Mutations in a minibinder against an Rrf2 family transcriptional regulator

The starting design is an 85-residue helical minibinder that rests its first and third helices on a largely hydrophobic surface of the target, an Rrf2 family transcriptional regulator from unclassified Desulfobulbaceae.

Target sequence: MGFLKLMKSTSYAFHVIYYMAQQPLNENPIQLKILAKALDLPENYLSKVLQTLNKANIINSFRGAKRGYKLAKKPEDITFLEIIETFEGPVNGNLCLLDLDSCIFGECVLNGAINNLTDSVKSILSKTTIKEEFGV

Starting design: SENERFIKKVLMAVIFAPSDKALLEALKEIVEEVKQSKEKDKILPNMLLLIGAMKRGEEFKDLKKEIKRLLKEAIKEKKAAEAHN

Structure prediction before any mutation:
């Protein structure tokens, strides 16, 4: 898998979190059916996305009279890195060098260049929060 | 840094572009901004690595070629400037 080819589930996760981040802080948990209608997504697909986000502690699931889903953290504490790694797996040095011309970088440091870029990507994504990027 | 700013621009385009066509157009705009940067010889290699890692379709081949061409030009400009010092 290419490092930055996002699955549909990752894209839907960002949409779910955006929707939840727009809600008032004292809002009740949001039920699956309401989320599915708001986002125009099939309930069975959205349920899988929500289960994944819950397992990663990005959202909480509630049962009983106030059942549904809620962000588990403030938008300023939810990073792009944790969302991406939840659905895509760890961001690591498996940056594919397809079509790279090694003469552009010189002869000695393809692995070094890949590692430096991977570290930069992780750093940027770990600093990019839902609050910062979505303005909430 | 300016290098990190452009890396972030590419990452946000990858995350939010609704199609490969939209991503390609966003990346072309980013490349046009990079042409105006004093640090383009530092930024262009990172763009090549990021685009290569995407494993996208052949419509990105022309963009990769353009970035390679710009990088070669930037390297020649830097060597010429260093030779005059």
């Amino acid at each position: 898998m290419g490092f930055l080819k996002l699955m549909k589930s990752t894209s839907y996760a960002f949409h779910v979190i955006y929707y939840m981040a727009q809600q008032p802080l004292n809002e009740n948990p949001i039920q699956l059916k309401i989320l599915a209608k708001a986002l125009d997504l099939p309930e069975n697909y959205l349920s899988k996305v929500l289960q994944t986000l819950n397992k990663a502690n990005i959202i909480n699931s509630f049962r009983g009279a106030k059942r549904g889903y809620k962000l588990a953290k403030k938008p300023e504490d939810i990073t792009f890195l944790e969302i991406i790694e939840t659905f895509e797996g760890p961001v690591n040095g498996n940056l594919c060098l397809l079509d790279l011309d090694s003469c552009i970088f010189g002869e000695c440091v393809l692995n070094g260049a890949i590692n430096n870029l991977t570290d930069s990507v992780k750093s940027i994504l770990s600093k990019t929060t839902i609050k910062e990027e979505f303005g909430v | 840094s300016e290098n990190e700013r452009f890396i972030k621009k590419v990452l946000m385009a990858v995350i939010f572009a609704p199609s490969d066509k939209a991503l390609l157009e966003a990346l072309k705009e980013i490349v046009e901004e990079v042409k105006q940067s004093k640090e383009k010889d530092k930024i262009l290699p990172n763009m090549l690595l990021l685009i290569g890692a995407m494993k996208r379709g052949e419509e990105f081949k022309d963009l990769k070629k353009e970035i390679k061409r710009l990088l070669k030009e930037a390297i020649k400009e830097k060597k010429a400037a260093e030779a005059h010092n």

On binder helix 1, I7, L11, M12, V14, I15 and F16 cover a patch that includes target L4, F80, I84, V121, I124 and L125, while binder K8 forms salt bridges with target E132 and E133. On helix 3, N46, L49 and L50 gather around target L117. All structures and effects described here come from a prediction model, and real binding may differ. Each variant is built on and compared with the incumbent, the best design up to that point. Mutations are always in the binder.

1. L11K with L49F is predicted to impair binding severely. In the incumbent, L11 lies against target V121, I124 and L125, and binder L49 against target L97, A113 and L117. The variant cannot be placed reliably. Burying a charged lysine is a plausible cause, although the bulkier phenylalanine may contribute.

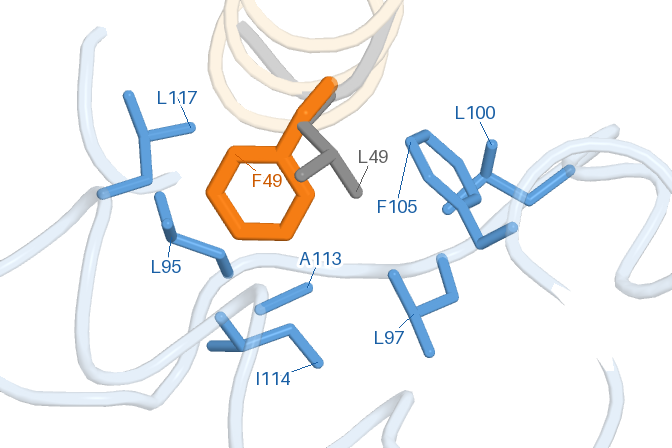
L49F, laid onto the earlier pose near target L97, A113 and L117, with the old side chain gray, the new one orange and target residues blue. Here and below, any dashes link polar atoms that lie close in one sampled model; the discussion ignores those that don't recur across predictions.

2. L49Q leaves predicted affinity about the same, and the incumbent stays. The glutamine gives up target L97 and A113, keeps L117 and reaches I114, suggesting that this helix 3 position does not strictly need leucine.

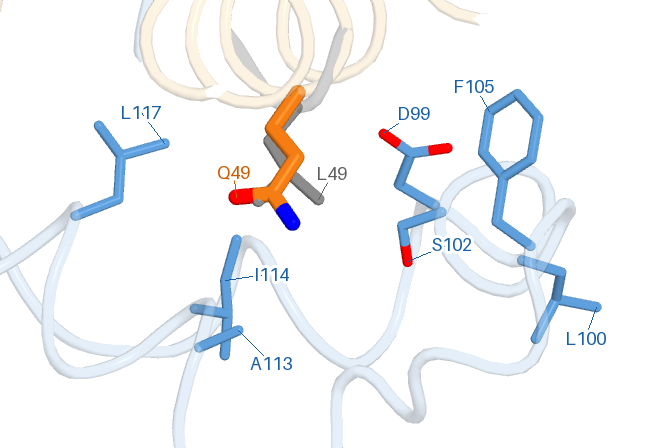
L49Q with target A113, I114 and L117.

3. With I15A, predicted affinity decreases sharply. The helix 1 isoleucine nestles among target L6, F14, F80 and I84, and the alanine variant has no dependable pose. A lone methyl group probably leaves this hydrophobic pocket unfilled.

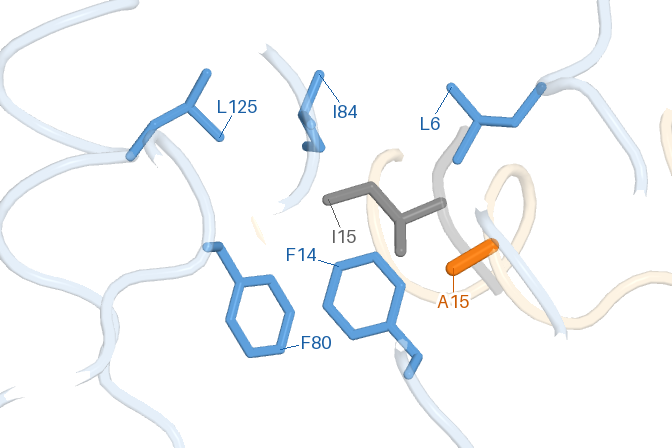
I15A with target L6, F14, F80 and I84.

4. L11M is predicted to be damaging. Methionine retains target V121 and L125 but exchanges I124 for L4. Since it too is nonpolar, the loss may reflect a poorer fit of its flexible, unbranched chain.

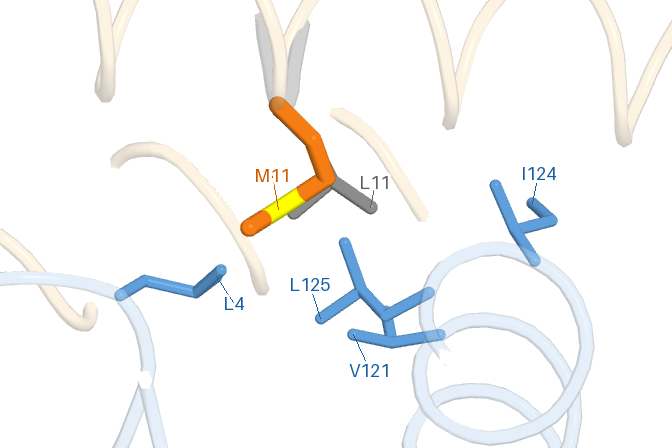
L11M with target L4, V121, I124 and L125.

5. Together, I51A and K55Q are predicted to improve binding, and this variant becomes the incumbent. Both lie on helix 3. Position 51 has no consistent target contact before or after, while position 55 goes from grazing target C96 to grazing G2, K5 and C96. Binder A53 gains contact with target L4. These small changes do not clearly explain the gain or assign it to either mutation.

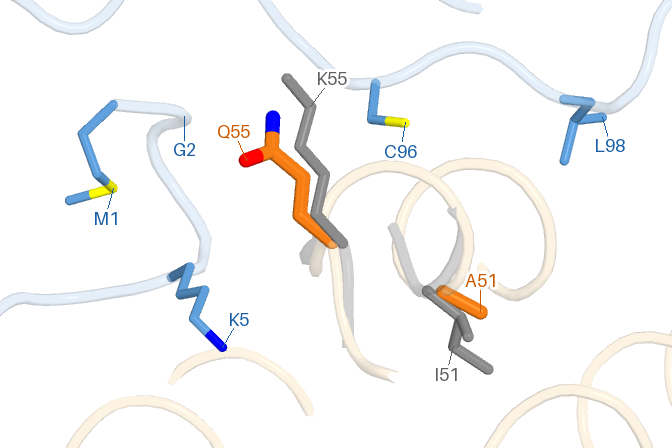
K55Q and I51A with target G2, K5 and C96.

6. The pair L11Y and A53H is predicted to be highly damaging. Tyrosine keeps target V121 and L125 and adds L4 and I84, while position 53 moves from target L4 to L95. The binder shifts, and its loop residue R56 loses a hydrogen bond to the target L4 backbone. Either larger side chain could be forcing the partners out of alignment.

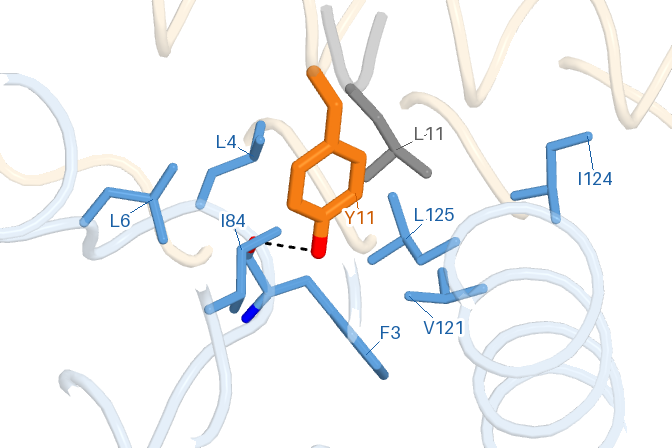
L11Y with target L4, I84, V121 and L125.

7. Predicted affinity decreases with M54Q. The helix 3 methionine only brushes target L4 and K5, whereas glutamine forms a hydrogen bond to the L4 backbone. Binder R56 loses its own bond to that backbone, so the new interaction may displace a more useful one.

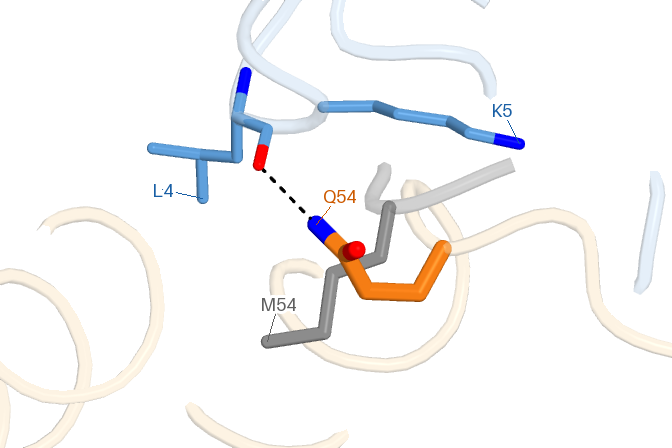
M54Q with target L4 and K5.

8. Combining V14L with M54Q is predicted to impair binding. Binder V14 rests on target L4 and L6, but leucine merely skims target F3, which the glutamine also contacts. Binder L50, A53 and R56 all lose their hold on target L4, which may explain the decline. Because M54Q is unfavorable alone, the effect of V14L remains uncertain.

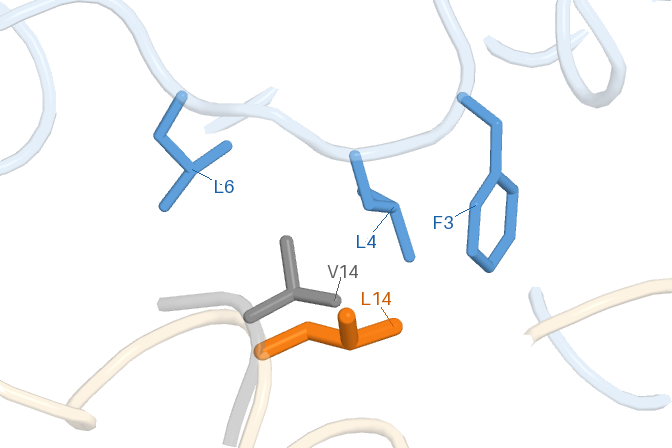
V14L with target F3, L4 and L6.

9. R56Q with K68E is predicted to be damaging. Glutamine removes a positive charge near target K5 but also forfeits the hydrogen bond to the target L4 backbone. On helix 4, position 68 stays in marginal contact with target I104, which binder K72 now meets. The lost bond may outweigh any relief of repulsion, although the charge reversal at 68 could also matter.

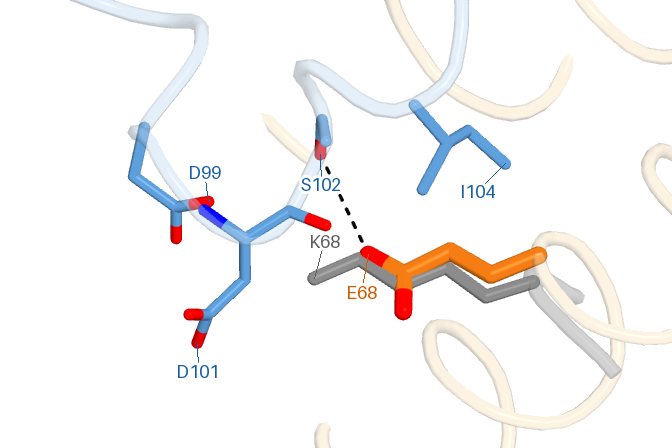
K68E with target D99, D101 and I104.

10. I7M decreases predicted affinity. The side chain keeps target I124 but trades L117 for S120. Although binder L11 gains target I124, binder E4, V14 and N46 lose target I124, L6 and L117, respectively. The branched isoleucine may seat helix 1 better.

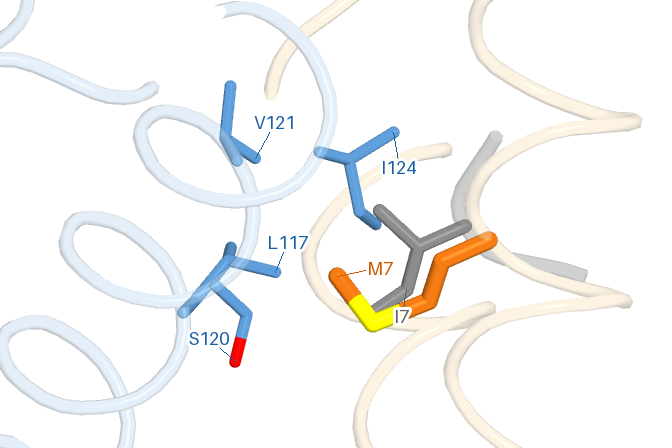
I7M with target L117, S120 and I124.

11. E4Q with L11N is predicted to impair binding greatly. In the incumbent, E4 leans on target I124 and binder L11 on target V121 and L125, but no reliable arrangement emerges for the variant. A polar amide in that nonpolar site is the likelier cause, though the two mutations are not separated.

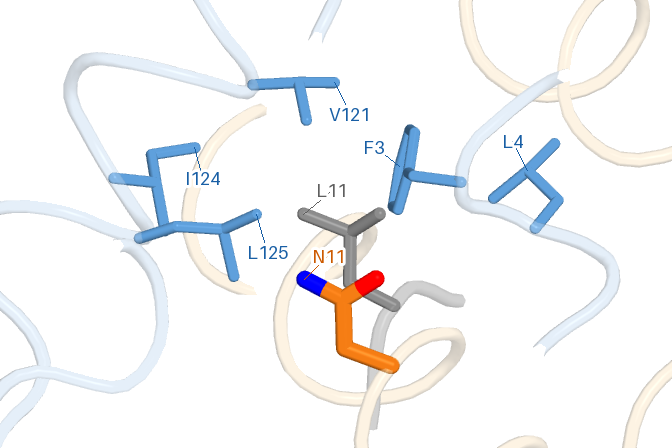
L11N with target V121, I124 and L125.

12. The reversion Q55K is predicted to be tolerated, with no clear gain, so the incumbent keeps Q55. Lysine makes only glancing contact with target K5, and binder M54 settles against target L4. This suggests that I51A supplies most of the benefit in variant 5, by a route the contacts do not reveal.

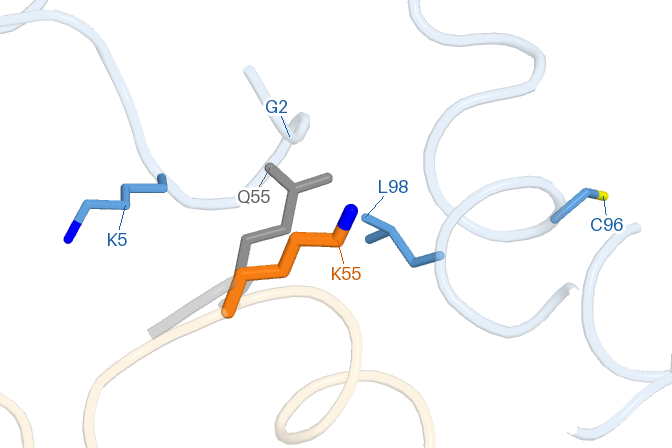
Q55K with target G2, K5 and C96.

13. G52V is predicted to be strongly advantageous and joins I51A and K55Q in the incumbent. Glycine has no stable target contact, whereas valine sits against target L4. The binder repositions, bringing its L44 onto target A113, N116 and L117, while binder V14, N46 and L49 release target L6, L117 and A113, respectively. The added nonpolar contact and the reseating of helix 3 probably both contribute.

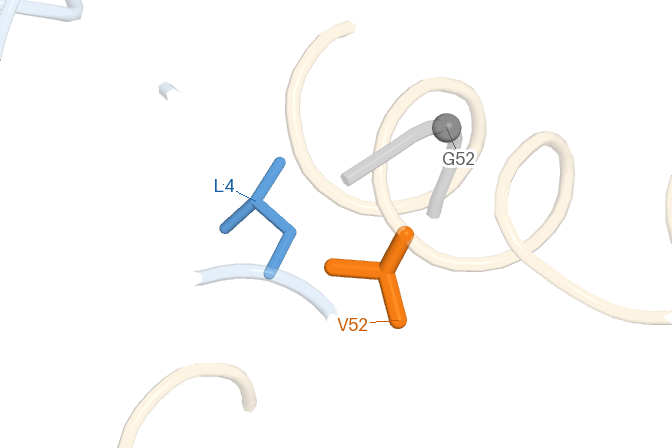
G52V with target L4, the old binder laid onto the new pose.

14. Predicted affinity is essentially unchanged by I15V, which is not carried forward. Valine loses target I84 but holds L6, F14 and F80, and binder M12 gains target T128. Unlike alanine, valine apparently fills enough of the pocket.

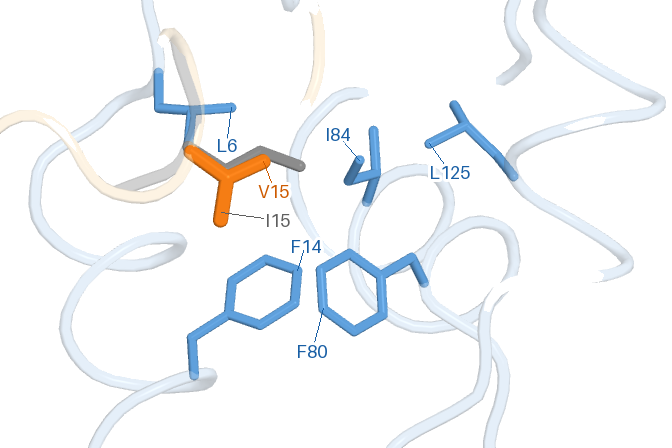
I15V with target L6, F14, F80 and I84.

15. With V14F and M54W, predicted affinity decreases steeply. Binder V14 and M54 lie against target L4 and L98, respectively, whereas phenylalanine scarcely reaches target L6 and tryptophan only grazes target F3 and L4. The pose changes, and binder L44 leaves target A113 and N116 as binder N46 and L49 return to that region. One or both rings may be too large for the incumbent's arrangement.

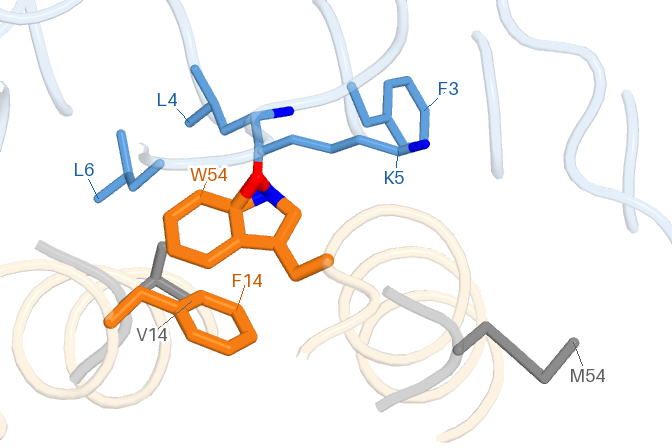
M54W and V14F with target F3, L4, K5 and L6, the old binder laid onto the new pose.

16. L11H is predicted to be severely damaging. Histidine keeps target V121 and L125 but loses F3 and I124. Despite some new contacts elsewhere, binder V14, I15 and L44 lose target L4, I84 and A113, respectively. A polar ring appears ill suited to this site, consistent with the decline in every variant that replaces L11.

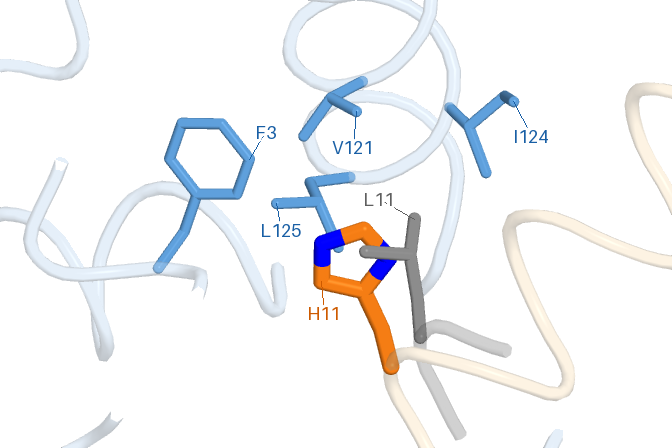
L11H with target F3, V121, I124 and L125.

The best design overall is variant 13, carrying I51A, K55Q and G52V. Its interface is modelled with confidence, and it is predicted to bind far better than the starting design.

Final design: SENERFIKKVLMAVIFAPSDKALLEALKEIVEEVKQSKEKDKILPNMLLLAVAMQRGEEFKDLKKEIKRLLKEAIKEKKAAEAHN

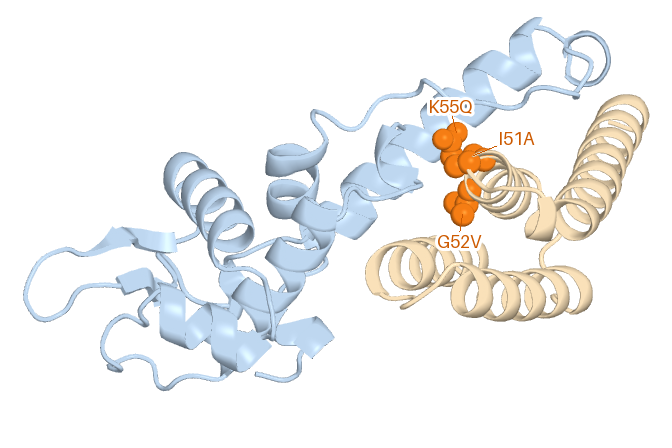
The final complex, with the target pale blue, the binder pale orange and side chains that differ from the start as orange spheres.

The predictions favor a binder that covers this target's hydrophobic surface with closely fitting aliphatic side chains. On helix 1, that means leucine at 11 against target V121, I124 and L125, isoleucine or valine at 15 against target L6, F14 and F80, and isoleucine over methionine at 7. Around target L4, they favor valine at 52 and, less certainly, valine at 14 and a backbone hydrogen bond from arginine at 56. Alanine at 51 seems to help indirectly, and methionine is preferred to glutamine at 54. In the final model, binder L44, M47, L48 and L50 cover the region around target L97, A113 and L117, and helix 4 reaches target L100, I104 and F105, though these contacts are not tested individually. The changes to avoid are polar or aromatic residues at 11, truncation to alanine at 15, and large rings introduced together at 14 and 54.